The starting design is a 91-residue helical minibinder that lays its third helix against coenzyme PQQ synthesis D from Acidobacteriaceae. All structures and binding changes here are computed, and none has been checked by experiment.

Target sequence: MNLDSVPRLSLGCRLHPGGEALLIPEGALNLKGPAREVLARLDGKRSIAEIAADLLGEFPGVPAELIQQDVLALLERMQQRGVIRYEP

Starting design: SNEMTPEEQLAFLQKEIKRARKEKLSKRKRRSLKRLEKYLARLEKIMKRLKELEEEGSEAEEAKEERRRLEEERAGLIFKMMNILQSMDLV

Structure prediction before any mutation:
């Protein structure tokens, strides 16, 4: 997975309509602020770089490089958990 | 959308770290907790210094630059810490 990867939610996973939980086969996972904003932007069309750029407005004062690095790390962890997948 | 102030974010982070200290954690999660504790100590120092700068009310360029630098570091630490907490929940 890298900044050019295009992520999407795995089958059987979806955001709760209220946006504060991720619905997965095991139940619900509570989402914290950055993860909520990242998952809301998974459309299967935008790359991780594009998602990170869009997030700059949501996290004023956070360096762009930090957003990219941490969003990538978060999505890698979510992929390992099986809640997201991506096109290389 | 219920945006939290930096003070509310600090309180939330303190609460979550306190909770994590009480749990039996895997080796990976213990490493993450150690990172969170180091970041929390730095975040607390930044918040204290920002409060001092606000109370002093200096308009000197050095004070303005220190405020900008600390606000940027505060934002980055909060962002990183929230992401570490989220990743710990994914294990």
């Amino acid at each position: 997975m890298n900044l050019d990867s295009v992520p999407r939610l795995s089958l059987g996973c979806r955001l709760h309509p209220g946006g504060e939980a991720l619905l997965i086969p095991e139940g619900a996972l509570n989402l914290k602020g950055p993860a909520r904003e990242v998952l809301a932007r998974l459309d299967g069309k935008r790359s991780i770089a594009e998602i990170a750029a869009d997030l700059l407005g949501e996290f004023p004062g956070v360096p762009a490089e930090l957003i990219q690095q941490d969003v990538l790390a978060l999505l890698e962890r979510m992929q390992q958990r099986g809640v997201i997948r991506y096109e290389p | 959308s219920n945006e939290m102030t930096p003070e509310e974010q600090l309180a939330f982070l303190q609460k979550e770290i306190k909770r994590a200290r009480k749990e039996k954690l895997s080796k990976r999660k213990r490493r993450s907790l150690k990172r969170l504790e180091k970041y929390l100590a730095r975040l607390e120092k930044i918040m204290k210094r920002l409060k001092e700068l606000e109370e002093e009310g200096s308009e000197a360029e050095e004070a303005k630059e220190e405020r900008r630098r600390l606000e940027e570091e505060r934002a980055g630490l909060i962002f990183k810490m929230m992401n570490i907490l989220q990743s710990m929940d994914l294990v």

Along that helix, binder Phe79 sits in a largely hydrophobic patch, Gln86 reaches the target's backbone at Asn30 and Lys32, and the binder's tail rests against target Arg77. Each design mutates the running best, which is initially this sequence.

## Design 1: E72F/F79A

Binder Glu72 rests on target Pro63, while Phe79 contacts the target's Pro34, Phe59, Val62, Leu66, Ile67 and Asp70. The pair is predicted to bind far more weakly. No reliable pose emerges. Losing the Phe79 ring is a plausible cause, but E72F could contribute.

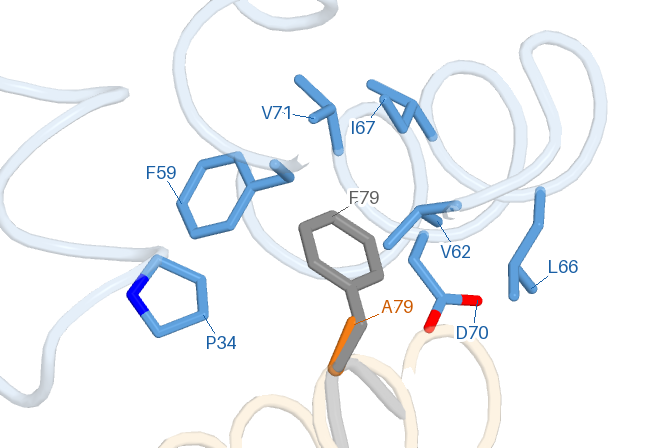
F79A near target Pro34, Phe59, Val62 and Leu66, with the old side chain gray, the new one orange and target residues blue. In every panel, a dashed line is a polar contact in that particular model; only those that persist from model to model count as bonds in the text.

## Design 2: S87I

Binder Ser87 only grazes target Leu74 and Arg77. With isoleucine there, the design is predicted to bind more tightly and becomes the running best. Ile87 lies against target Ala73, Leu74 and Arg77, probably covering nonpolar surface that serine left open. Nearby, binder Asn83 leaves target Pro34 and shifts its hydrogen bond to the backbone of Asp70.

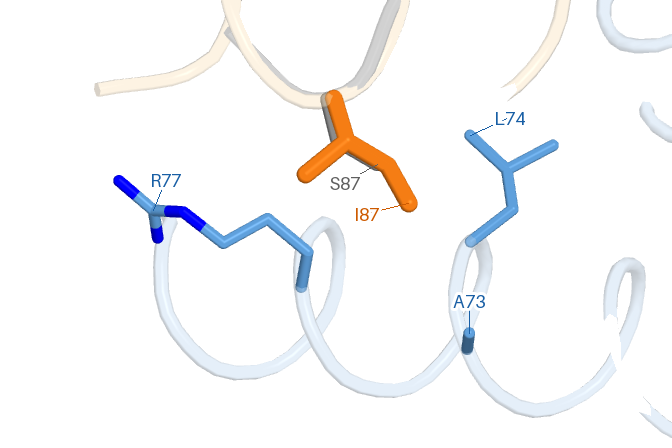
S87I beside target Ala73, Leu74 and Arg77.

## Design 3: Q86R

Binder Gln86 hydrogen-bonds to the target backbone at Asn30 and Lys32, nestling among Leu31, Ala35 and Leu74. Predicted binding is much weaker with arginine. The complex cannot be modelled with confidence, perhaps because a long, charged side chain does not fit where the neutral amide did.

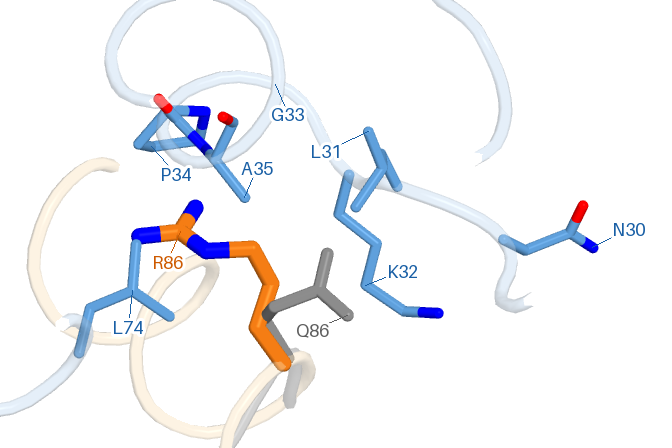
Q86R among target Asn30, Leu31, Lys32, Ala35 and Leu74.

## Design 4: A75K/N83Y

Binder Ala75 touches target Gly61, and Asn83 bonds to the backbone of target Asp70. This design is predicted to bind far more weakly, and its placement is uncertain. Both mutations add bulk, so either might crowd the interface.

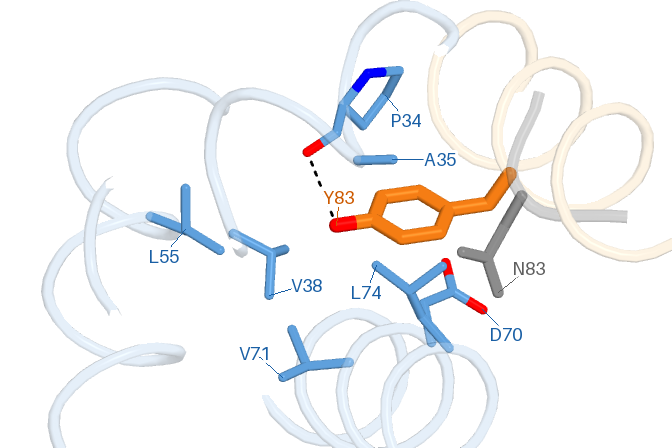
N83Y with target Pro34, Ala35, Asp70 and Leu74.

## Design 5: G76A/D89P

Binder Gly76 brushes target Val62 and Leu66, while Asp89 forms a salt bridge with target Lys32. Much weaker binding is predicted, without a dependable pose. Proline removes the charge and may distort the end of the helix, although its effect cannot be separated from the alanine's.

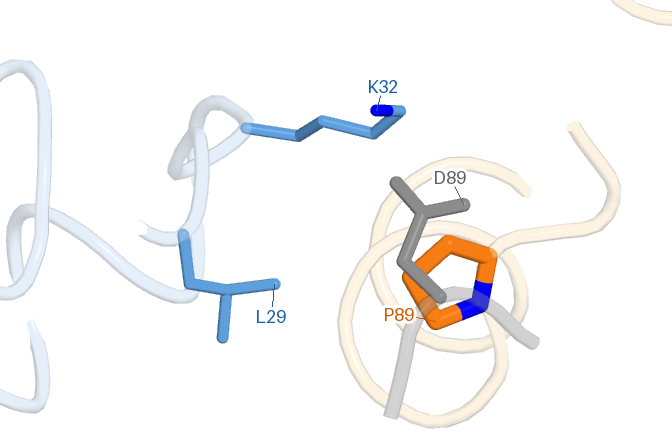
D89P near target Leu29 and Lys32.

## Design 6: Q86R/I87S

Arginine replaces the binder's backbone-bonding Gln86, and Ile87, which covers target Ala73, Leu74 and Arg77, returns to serine. The design is predicted to bind far more weakly and finds no convincing pose. Q86R alone did the same, so this says little about position 87.

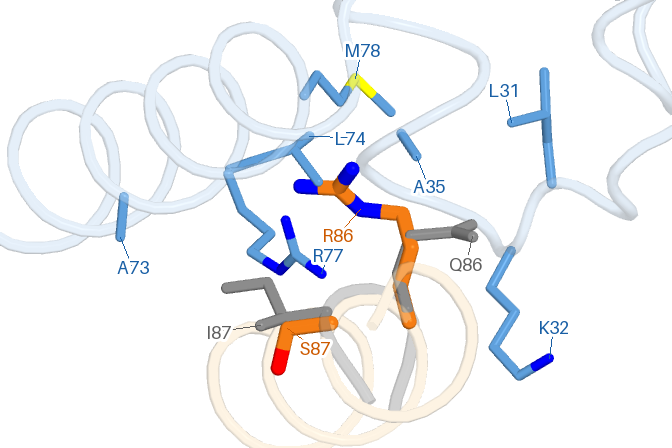
Q86R/I87S with target Leu31, Lys32, Leu74 and Arg77.

## Design 7: R28E/F79I

Arg28, on the binder's second helix, sits near the like-charged target Arg77, and Phe79 occupies the patch around target Phe59. Computed binding weakens sharply. There is no trustworthy pose to inspect. Reversing the charge ought to ease repulsion, so suspicion falls on the smaller, branched isoleucine, but neither mutation is tested alone.

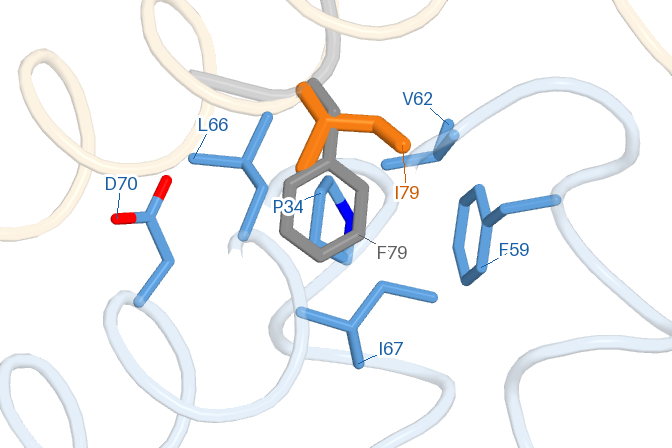
F79I among target Pro34, Phe59, Val62 and Ile67.

## Design 8: I46A/V91D

Ile46, on the binder's second helix, has no lasting target contact, while the terminal Val91 leans on target Arg77. The pair is predicted to bind more tightly, and both mutations join S87I in the running best. Asp91 now forms a salt bridge with that arginine. Charge pairing is the likelier explanation, though an indirect effect of I46A remains possible.

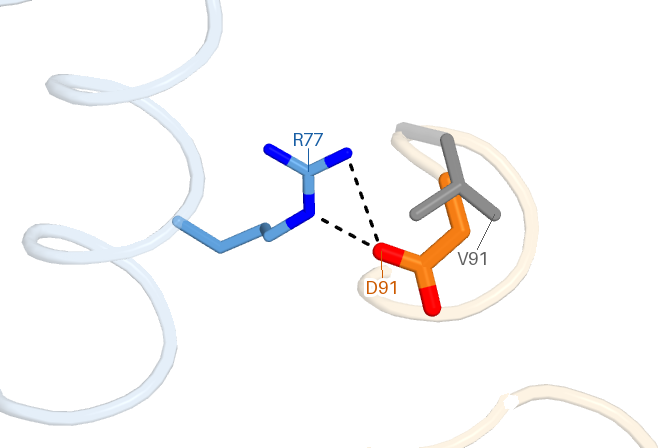
V91D beside target Arg77.

## Design 9: Q86R/L90A

Binder Gln86 bonds to the target backbone. Binder Leu90 now touches target Leu29, Arg77 and Met78, and its backbone hydrogen-bonds to Arg77 and Arg81. Mutating both gives far weaker predicted binding and no settled pose. Trimming leucine probably costs packing, but Q86R could account for the result by itself.

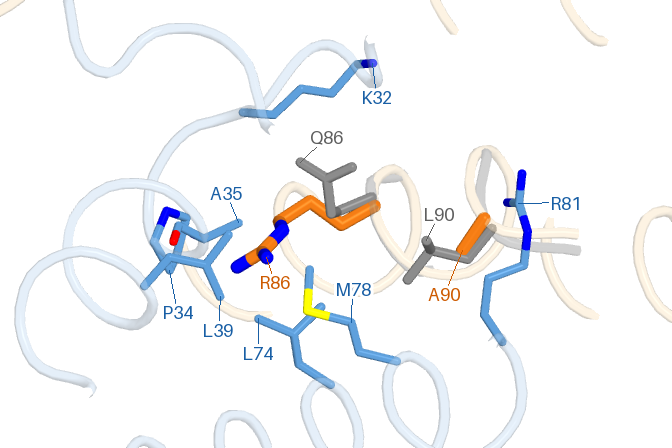
Q86R/L90A with target Lys32, Ala35, Leu74, Met78 and Arg81.

## Design 10: L85K/D89S

Binder Leu85 and Asp89 both engage target Lys32, through packing and a salt bridge respectively. Predicted binding is about the same, so the running best stands. Lys85 makes no persistent contact, Ser89 just skims target Arg81, and binder Leu90 leaves target Leu29. The contacts lost at Lys32 seem to matter little.

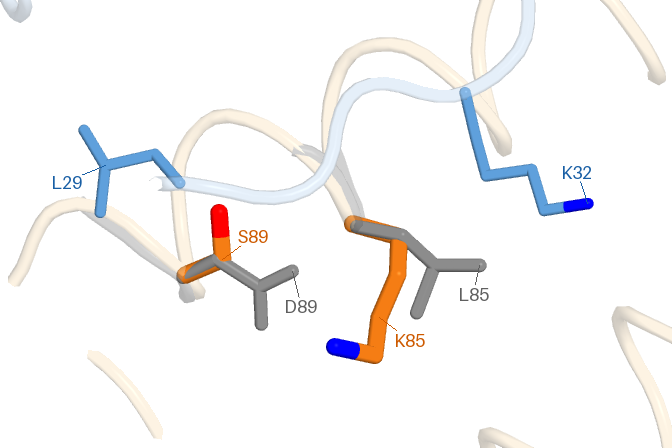
L85K/D89S near target Leu29 and Lys32.

## Design 11: F79G

This removes the binder side chain that spans target Pro34, Phe59, Val62, Leu66, Ile67 and Asp70. The design is predicted to bind far more weakly. It cannot be placed reliably, but the single mutation shows that the position matters. Glycine likely leaves the patch bare and may also loosen the helix.

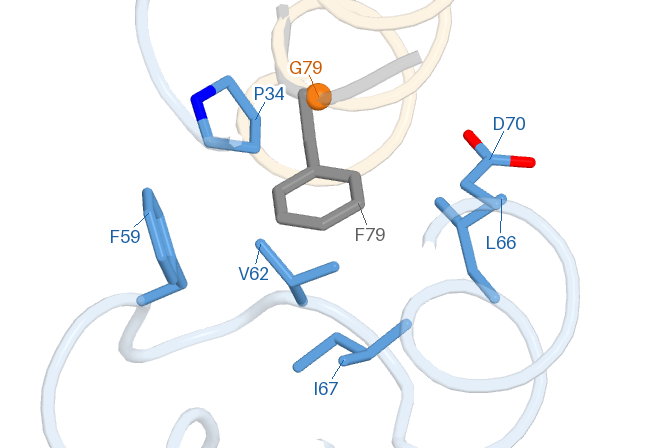
F79G among target Pro34, Phe59, Val62, Leu66 and Ile67.

## Design 12: E72T/D89Q

Binder Glu72 touches target Pro63, and Asp89 pairs with target Lys32. Replacing both acids leaves predicted binding essentially unchanged, and neither mutation is kept. Thr72 still meets Pro63, while Gln89 lies against target Asn30 and bonds to its backbone. Binder Ala75 gains target Val62 as Leu85 loses target Lys32, so gains and losses may balance.

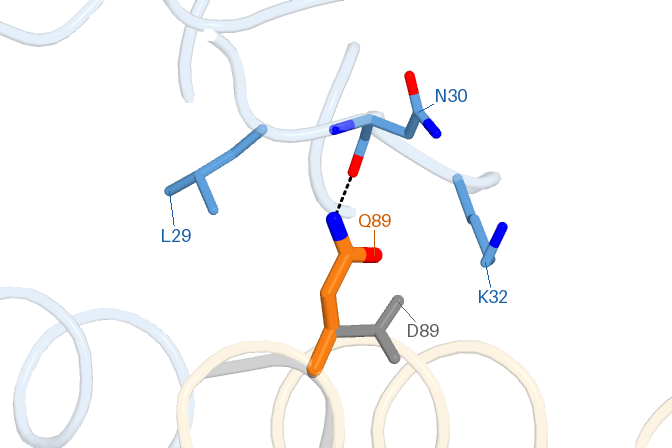
D89Q beside target Leu29, Asn30 and Lys32.

## Design 13: K80R

Binder Lys80 lies against target Leu66. Tighter binding is predicted with arginine, which is carried into the running best. Arg80 keeps that contact and adds a hydrogen bond to target Gln69, plus packing and a salt bridge with Asp70. Binder Ala75 also reaches target Val62. Since the charge is unchanged, the gain probably reflects the reach and hydrogen-bonding geometry of the guanidinium group.

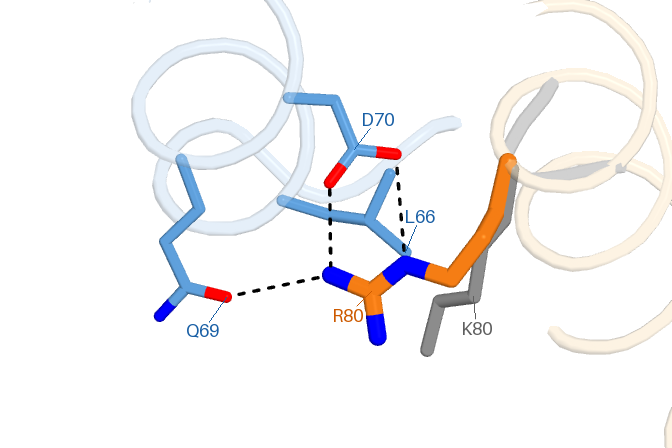
K80R with target Leu66, Gln69 and Asp70.

## Design 14: F79S

A small polar side chain replaces the binder's ring in the patch around target Phe59. Predicted binding becomes much weaker. Ser79 scarcely reaches target Pro34 and Phe59, and binder Glu72 and Ala75 lose target Pro63 and Val62, respectively. Together with F79G, this suggests that the patch needs hydrophobic bulk.

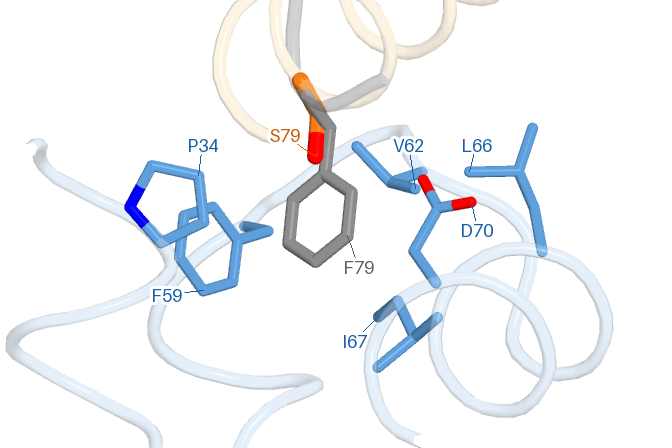
F79S among target Pro34, Phe59, Val62 and Leu66.

## Design 15: Q86E

Binder Gln86, bonded to the target backbone at Asn30 and Lys32, becomes an acid of similar shape. The design is predicted to bind more weakly, though the drop is smaller than with arginine. Glu86 retains the packing and the Lys32 bond but loses the bond to Asn30. A likely reason is that an amide both donates and accepts hydrogen bonds, whereas a carboxylate only accepts.

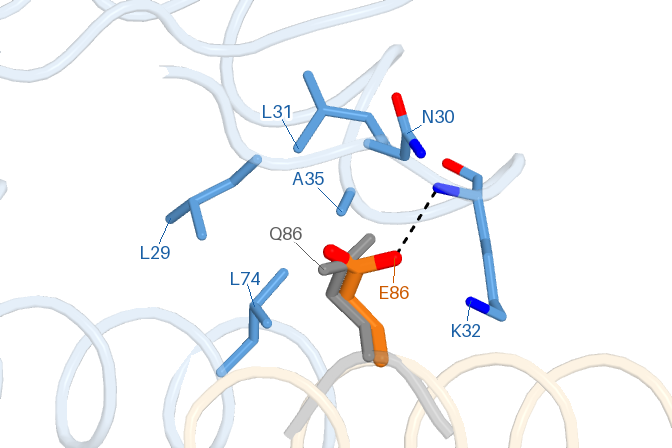
Q86E with target Asn30, Leu31, Lys32, Ala35 and Leu74.

## Design 16: A75W

Binder Ala75 sits against the target loop at Gly61 and Val62. Tryptophan makes little difference to predicted binding and is not kept. It touches the same residues, so much of its ring may face solvent. Bulk at this position therefore looks an unlikely explanation for A75K/N83Y.

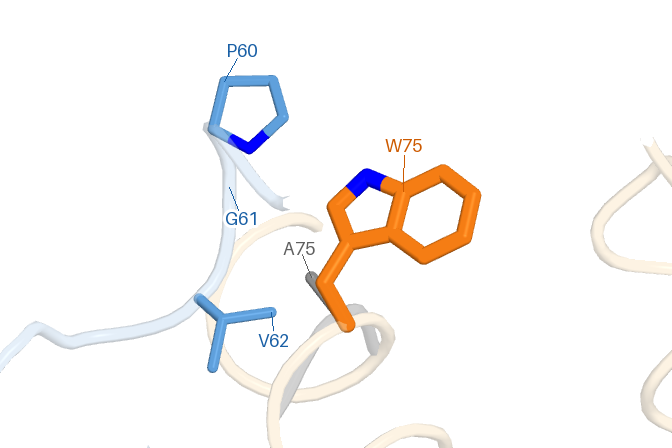
A75W beside target Pro60, Gly61 and Val62.

## Design 17: N83E/I87L

Binder Asn83 bonds to the backbone of target Asp70, and Ile87 covers target Ala73, Leu74 and Arg77. The pair is predicted to bind far more weakly. Glu83 loses the bond and puts negative charge beside Asp70, while Leu87 misses Ala73. Binder Phe12, Arg80 and Gln86 also lose some packing. Repulsion is a plausible cause, but leucine's different shape may share the blame.

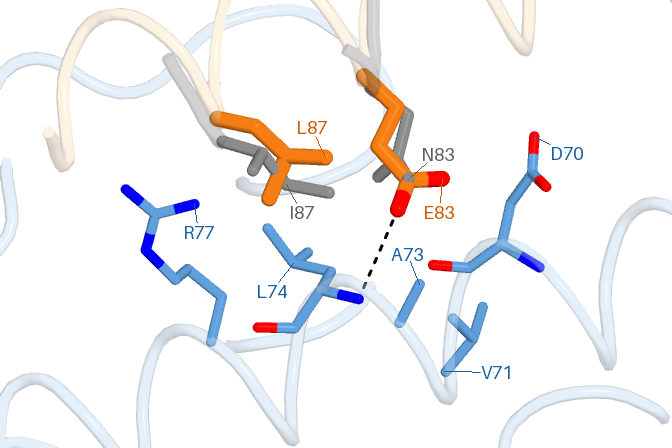
N83E/I87L near target Asp70, Ala73, Leu74 and Arg77.

## Design 18: E3G/M82F

Binder Glu3, in a loop, has no regular target contact, and Met82 rests on target Pro34. Predicted binding stays level, leaving the running best in place. Phe82 only brushes target Lys32, Gly33 and Pro34, and Phe12, on the binder's first helix, loses target Lys32. These contacts appear to be peripheral.

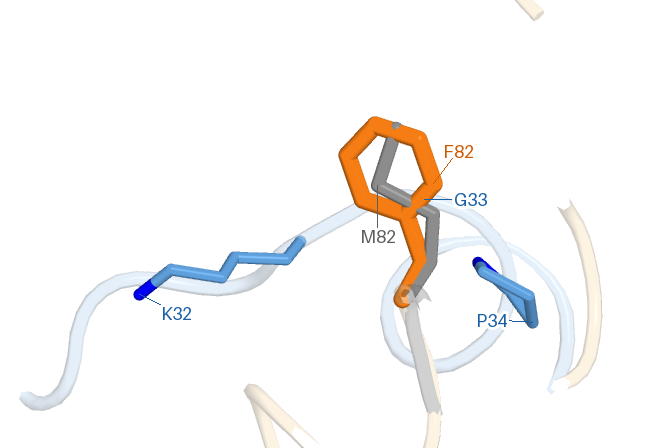
M82F beside target Lys32, Gly33 and Pro34.

## What the target wants

The best overall is design 13, which carries I46A/K80R/S87I/V91D. It is predicted to bind far more tightly than the start, with a confidently modelled interface.

Final sequence: SNEMTPEEQLAFLQKEIKRARKEKLSKRKRRSLKRLEKYLARLEKAMKRLKELEEEGSEAEEAKEERRRLEEERAGLIFRMMNILQIMDLD

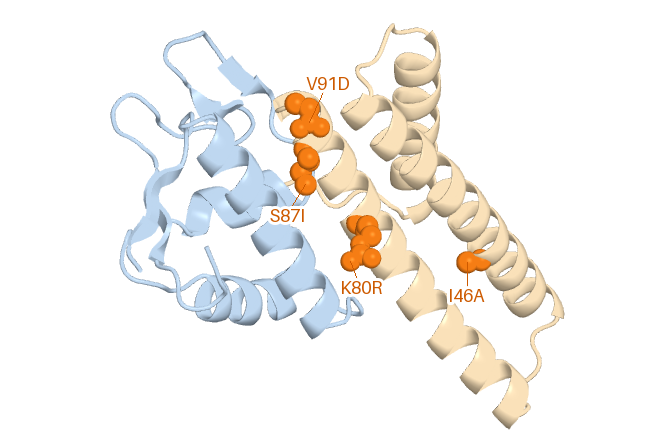
The final complex, with the target pale blue, the binder pale orange and the I46A/K80R/S87I/V91D side chains as orange spheres.

The predictions favor a binder helix anchored by a large hydrophobic ring, Phe79, in the patch around target Phe59, and by a neutral amide, Gln86, against the target backbone at Asn30 and Lys32. They also favor isoleucine at 87 over target Ala73 and Leu74, and arginine at 80 facing target Asp70. An acid at 91 facing target Arg77 and a small neutral asparagine at 83 look preferable too, although that evidence comes from paired mutations.

Binder positions 72, 75, 82, 85 and 89 tolerate some substitutions without a predicted gain. The clearest things to avoid are shrinking Phe79 and putting either charge at 86. Less certainly, the predictions also argue against an acid or a bulky ring at 83 and proline at 89.